# Fitting a nanobody to an ABM domain-containing protein

This site on an ABM domain-containing protein poses a mixed chemical problem. Greasy side chains on a helix lie beside strands bearing acidic and basic residues, whose backbone also offers hydrogen bonds. A binder must cover the nonpolar surface without stranding polar groups away from water.

Target sequence: MAEHYASGVWQVKLGNDDEFVERWKEFLQWSRENYPAMVVAKLLRDSGTAGHYISFSEWTDEASRNAWKQQPEFKARIGACVALCEDMRGADYELAATV

Starting nanobody (VHH): QVQLQESGGGLVQPGGSLRLSCAASGFDINDHMMYWVRQAPEKGLEWVSTIYSQYGLTYYKDSVKGRFTVSRDNAKNTLYLQMNSLKPEDAAQYYCAKRGDIGYGFGVSDLSSLYRGQGTQVTVSS

A model of the two together, with the target as the first chain:
């Protein structure tokens, strides 16, 4: 079964880290409650660069990932996260390999 | 080879309207947070608006909310800034911008580090 991913690279504004982590957790909690196809979600803090984070979620199917992004609630919640950031980039990926 | 080209500036009277355009090449504007910034003579850069088209997100400086609207045309890879009810304090050189690669360097919040086009002049005179 092919696995699908959504990702984000985030640069958080100075002083906003704790609030950003809380908004991200709320966003992903809503996401997992409403989209069982999201089987994993992680937010990783860059140990070398202040305010820099990467995130990803693993999806059982592409259609569910795409439907998630079309929801008004998705826009509201990701917008609350982006508002705390200097920059953000989202991208979708497909599993290329596992070991 | 990222390129941004602003156009649509001009002279208008107070209360008038202009629509600025920003033609982008070398990247897809849908994938980046894009900014409108402006600079009046002998002043620093001022943030005006942000759009992240992929997620339908828009943000505005308080003094322009309700008067300015940022939008895009996906087929033309072009951003727009519709400016209504223009005031003398809106007169400035306007730029569209994006952040460069943040990479492994330290984060940058300074507007001067944005990659910008040549800008387009907006003049508001009575």
């Amino acid at each position: 079964m092919a696995e699908h991913y959504a990702s984000g690279v985030w640069q958080v504004k100075l002083g906003n880290d704790d609030e950003f982590v809380e908004r991200w957790k709320e966003f992903l909690q809503w996401s997992r409650e409403n989209y069982p196809a999201m089987v994993v979600a992680k937010l990783l803090r860059d140990s070398g660069t202040a305010g820099h984070y990467i995130s990803f979620s693993e999806w059982t199917d592409e259609a569910s990932r795409n439907a998630w992004k079309q929801q008004p609630e998705f826009k509201a919640r990701i917008g609350a996260c982006v508002a705390l950031c200097e920059d953000m980039r989202g991208a979708d990926y497909e599993l290329a390999a596992t070991v | 080879q990222v390129q941004l080209q602003e156009s649509g500036g001009g002279l208008v009277q107070p209360g008038g309207s202009l629509r600025l355009s920003c033609a982008a090449s070398g990247f897809d504007i849908n994938d980046h947070m894009m900014y409108w910034v402006r600079q009046a003579p002998e002043k620093g850069l001022e943030w005006v608006s942000t759009i992240y088209s992929q997620y339908g997100l828009t943000y505005y400086k308080d003094s322009v909310k309700g008067r300015f609207t940022v939008s895009r045309d996906n087929a033309k890879n072009t951003l727009y800034l519709q400016m209504n009810s223009l005031k003398p304090e809106d007169a400035a050189q306007y730029y569209c911008a994006k952040r460069g690669d943040i990479g492994y360097g330290f984060g940058v919040s300074d507007l001067s580090s944005l990659y910008r086009g040549q800008g387009t002049q907006v003049t508001v005179s009575s």

Every structure and change in binding here is predicted, not measured. Numbering is sequential along each chain and follows no antibody scheme. Each candidate makes swaps in the nanobody's binding loops (CDR1, CDR2 and CDR3) and is compared with the running best, initially the starting design.

## R99K and V108Y

Following R to K at position 99 and V to Y at position 108, predicted affinity is maintained. In CDR3, lysine still touches target E86 and D87 but loses arginine's salt bridge and hydrogen bond to E86. Tyrosine, replacing a marginal valine, reaches the target around L14 and hydrogen-bonds to its D17. Loss and gain may cancel, and neither swap is kept.

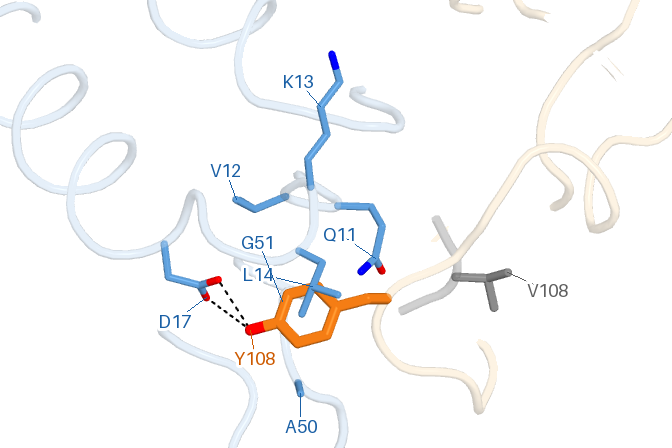
The swap of V (gray) to Y (orange) at position 108, near target K13, L14 and D17 (blue). Only one of the repeated predictions is pictured each time, with dashes for its possible hydrogen bonds; the text goes by what most predictions agree on, which may be fewer bonds.

## G105Y and G107T

On this prediction, G to Y at position 105 and G to T at position 107 would make binding much weaker. These CDR3 glycines hardly engage the target, yet the candidate has no reliable bound structure. The loop may lack room or flexibility for the larger pair.

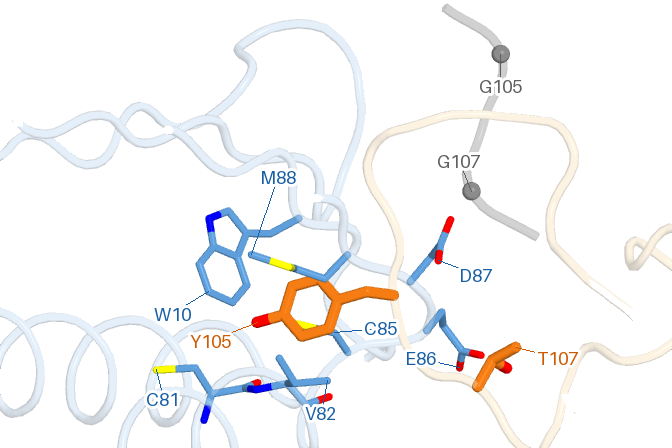
Binder Y105 and T107 replacing glycines, overlaid on the earlier pose near target E86, D87 and M88.

## L57W and R99S

Next come L to W at position 57 and R to S at position 99. Predicted affinity: sharply worsened. Leucine in CDR2 rests against target helix residues G79 and V82, where tryptophan may be too bulky, and serine cannot supply arginine's salt bridge. The new contacts are uncertain.

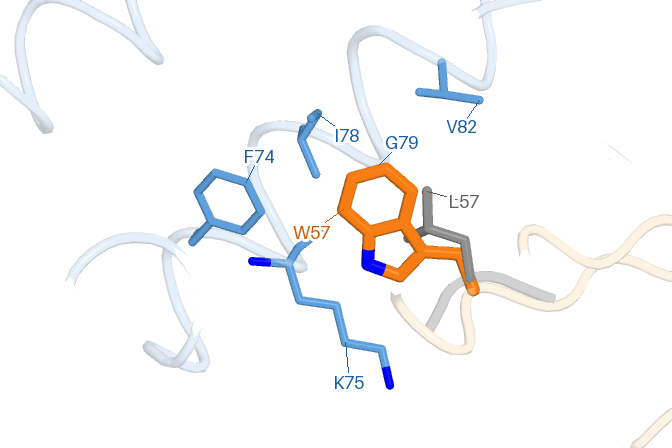
Binder W57 replacing leucine, overlaid on the earlier pose near target K75, G79 and V82.

## Y52G and Y59F

If we introduce Y to G at position 52 and Y to F at position 59, we expect far looser binding. Both CDR2 tyrosines hydrogen-bond to target backbone, the first at M88 and G90, the second at G79. No dependable pose emerges, plausibly because both hydroxyls and a packing ring are gone.

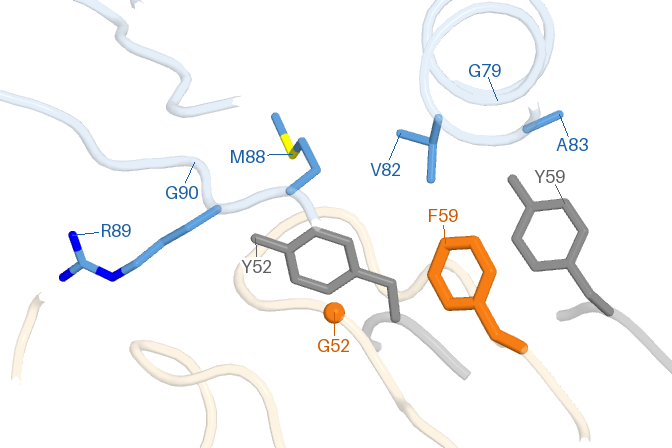
Binder G52 and F59 replacing tyrosines, near target G79, V82, M88 and G90.

## L57Y and S109N

Against the running best, L to Y at position 57 with S to N at position 109 likely loses heavily on predicted binding. The candidate cannot be placed reliably. An aromatic ring may again crowd the helix, although disturbing serine's contact with target E86 could also matter.

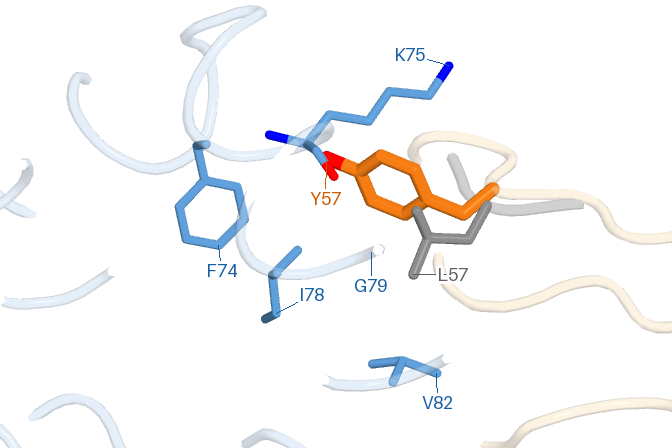
Binder Y57 replacing leucine, overlaid on the earlier pose near target I78, G79 and V82.

## M33V and Q54T

Following M to V at position 33 and Q to T at position 54, computed affinity decreases steeply. Methionine in CDR1 spans target V82, D87 and M88, while glutamine only grazes target G90. The new pose is unresolved, but short, branched valine probably cannot match methionine's reach.

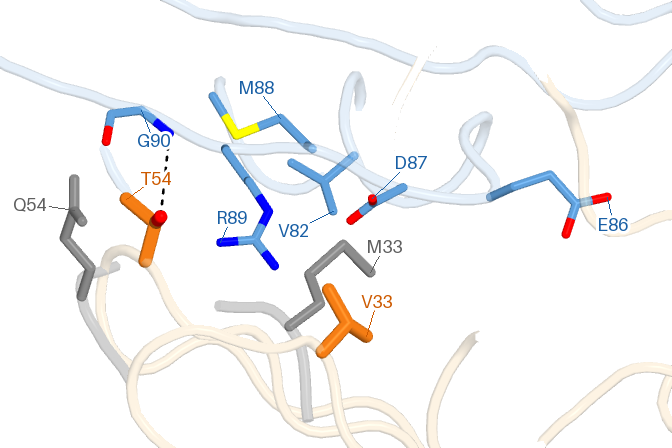
Binder V33 and T54 replacing methionine and glutamine, near target V82, D87, M88 and G90.

## Y52F and S112D

On this prediction, Y to F at position 52 and S to D at position 112 would leave binding about the same. Phenylalanine loses the backbone hydrogen bonds but lies against target V82 and M88, suggesting that the ring matters more than the hydroxyl. Position 112 makes no lasting contact either way. Neither swap is kept.

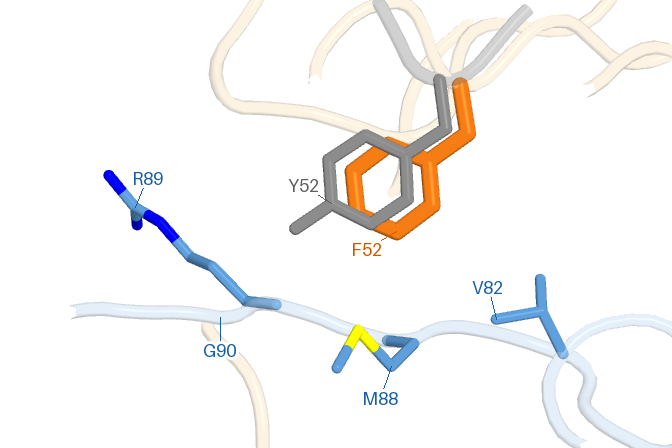
Binder F52 replacing tyrosine, near target V82, M88 and G90.

## Y55Q and I102L

Next come Y to Q at position 55 and I to L at position 102. Predicted affinity: greatly worsened. Tyrosine covers target F74, I78 and M88, a greasy patch that polar glutamine should suit poorly. With no trustworthy pose, reshaping isoleucine's contact with target D87 remains another possible cause.

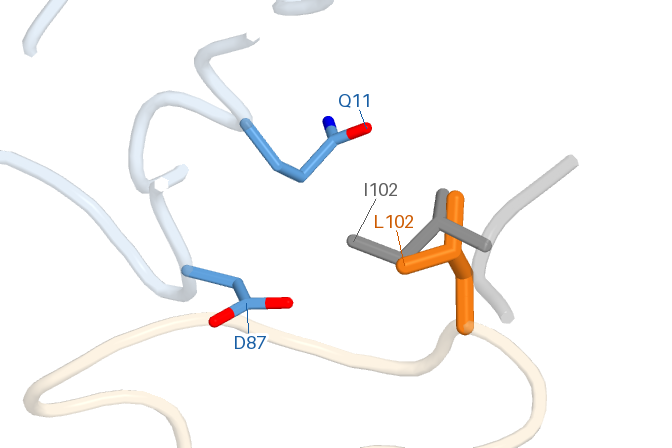
Binder L102 replacing isoleucine, overlaid on the earlier pose near target Q11 and D87.

## D101R and F106H

If we introduce D to R at position 101 and F to H at position 106, we expect steady binding. Aspartate's salt bridge to target R89 disappears, as does phenylalanine's faint contact with target T49. That bridge therefore looks dispensable, but the running best is unchanged.

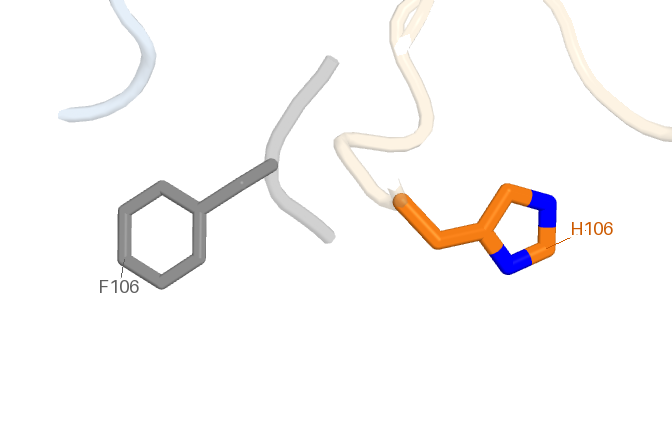
Binder H106 replacing phenylalanine, with no target residue close enough to draw.

## Y59F and I102Q

Against the running best, Y to F at position 59 with I to Q at position 102 likely loses on predicted binding. Phenylalanine still meets target V82 and A83 but cannot hydrogen-bond to G79, and glutamine lets go of target D87. Binder M33 and D101 also lose contacts, which new packing by binder Y104 apparently fails to offset.

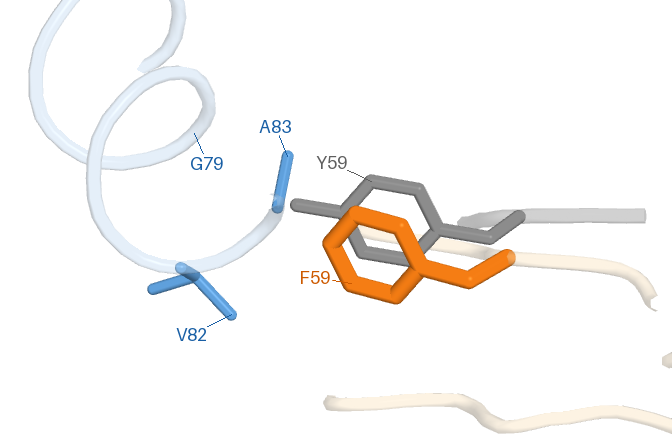
Binder F59 replacing tyrosine, near target G79, V82 and A83.

## G107T and V108G

Following G to T at position 107 and V to G at position 108, modelled affinity is maintained. Both positions are peripheral before and after, and neither swap is kept. Since threonine is tolerated here, tyrosine at 105 becomes the likelier cause of the earlier loss.

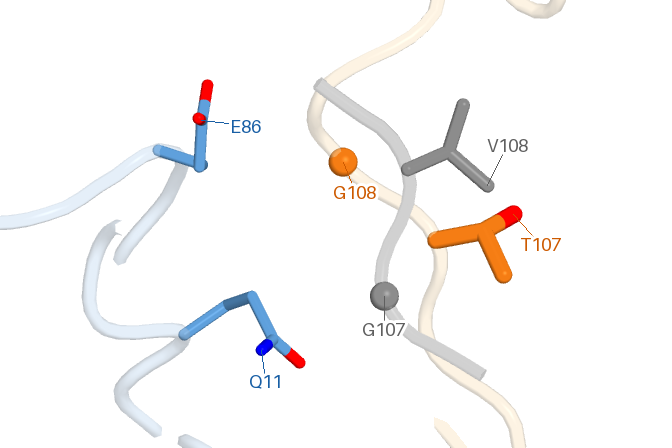
Binder T107 and G108 replacing glycine and valine, near target Q11 and E86.

## H32Q and R99Q

On this prediction, H to Q at position 32 and R to Q at position 99 would make binding weaker. Histidine leans on target R89, and arginine pairs with target E86. The glutamines offer neither ring nor charge, though an uncertain pose leaves the cause open.

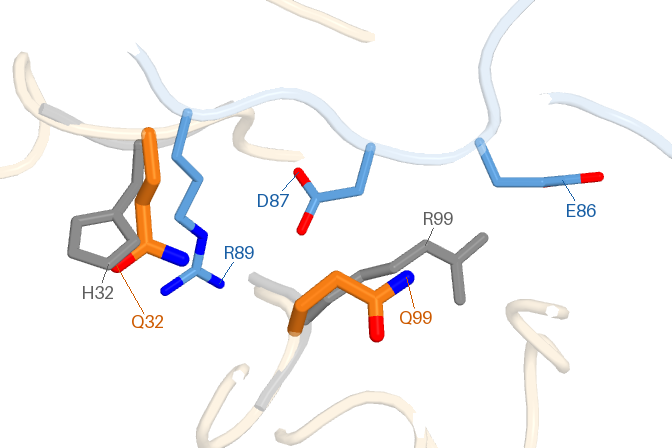
Binder Q32 and Q99 replacing histidine and arginine, near target E86, D87 and R89.

## L57V and V108Y

Next come L to V at position 57 and V to Y at position 108. Predicted affinity: much worsened. No convincing pose forms. Tyrosine at 108 is tolerated in the first candidate, so suspicion falls on valine, perhaps too short to reach the target helix as leucine does.

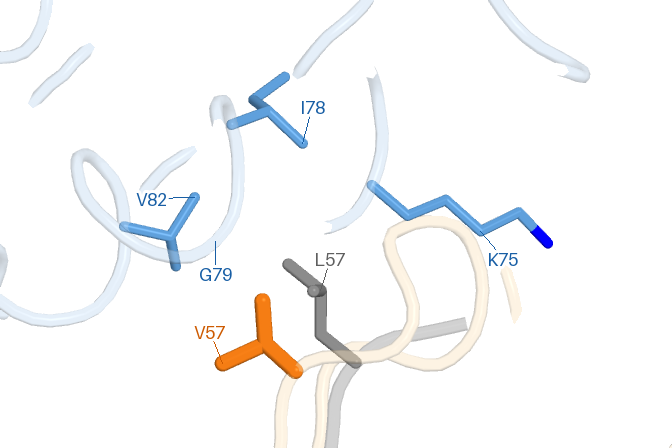
Binder V57 replacing leucine, near target K75, G79 and V82.

## G56D and F106R

If we introduce G to D at position 56 and F to R at position 106, we expect tighter binding. Aspartate keeps glycine's backbone hydrogen bond to target K75 and adds a salt bridge, a plausible source of the gain, while arginine only brushes target Q11. Binder Q54 takes over from Y52 in bonding to target G90. Both swaps enter the running best.

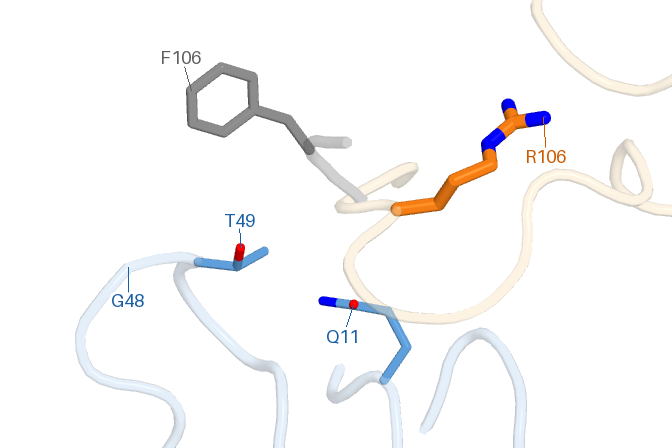
Binder R106 replacing phenylalanine, near target Q11, G48 and T49.

## G105K and G107D

Against the running best, G to K at position 105 with G to D at position 107 likely ties on predicted binding. The glycines only skim the target near its Q11, and neither new charge finds a firm partner. Binder M33 and S109 lose contacts with target E86 at no evident cost. Neither swap is kept.

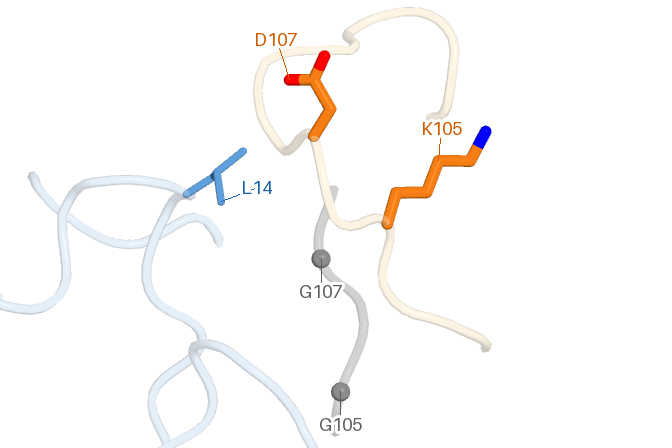
Binder K105 and D107 replacing glycines, with target L14.

## Y35N and R99F

Following Y to N at position 35 and R to F at position 99, predicted affinity increases. Target E86 loses tyrosine's hydrogen bond and arginine's salt bridge: asparagine makes no lasting contact, and phenylalanine simply lies against it. However, binder H32 and M33 gain hydrogen bonds to target D87, and binder I102 reaches target V9. The loops may be settling more favorably onto the strands. Both swaps carry forward.

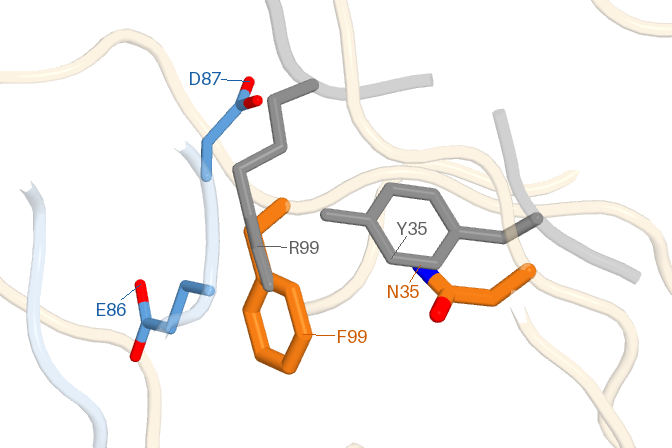
Binder N35 and F99 replacing tyrosine and arginine, near target E86 and D87.

## F99Y and V108P

On this prediction, F to Y at position 99 and V to P at position 108 would make binding stronger. Tyrosine retains the contact with target E86 and extends to target K13, while binder R106 gains a hydrogen bond to the backbone of target V12. Proline, like valine before it, makes no stable contact but may stiffen CDR3. Both swaps are kept.

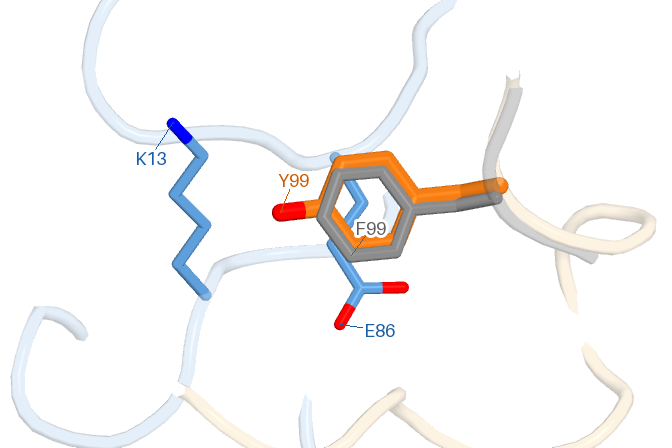
Binder Y99 replacing phenylalanine, near target K13 and E86.

## What this target wants from a binder

The best design overall carries N35, D56, Y99, R106 and P108, and is predicted to bind far better than the start.

Final sequence: QVQLQESGGGLVQPGGSLRLSCAASGFDINDHMMNWVRQAPEKGLEWVSTIYSQYDLTYYKDSVKGRFTVSRDNAKNTLYLQMNSLKPEDAAQYYCAKYGDIGYGRGPSDLSSLYRGQGTQVTVSS

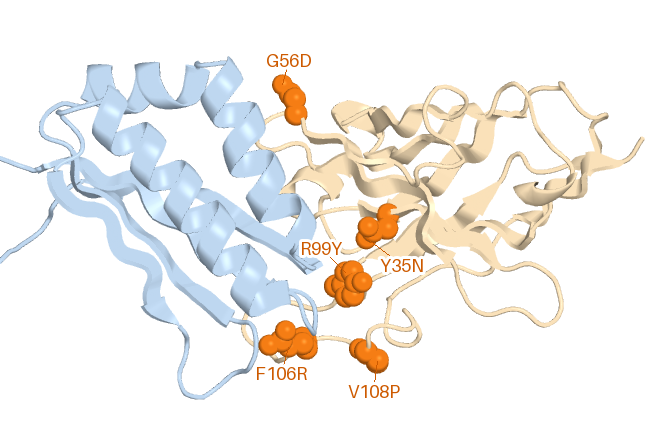
The final complex, with the target pale blue, the binder pale orange and changed side chains as orange spheres.

The predictions favor hydrophobic cover for the target's helix and its M88: long, flexible M33, leucine at 57, and aromatic rings at 52, 55 and 59. The hydroxyl looks optional at 52 but may be worth keeping at 59. An acid at 56 appears to suit target K75, although only the backbone hydrogen bond persists in the final model.

Along the strands, they favor hydrogen bonds from binder H32, M33 and Q54, branched hydrophobic packing from I102, and an aromatic at 99 alongside N35. Binder R106 ultimately bonds to the backbone of target V12 and K13 and forms a salt bridge with target D17, suggesting that a long, positive side chain suits this spot.

The predictions discourage aromatics or valine at 57, shortening 33, removing the rings at 52 or 55, and tyrosine at 105. Because swaps come in pairs, each preference is an inference, but preserving the nonpolar packing appears to matter more than preserving the starting salt bridges.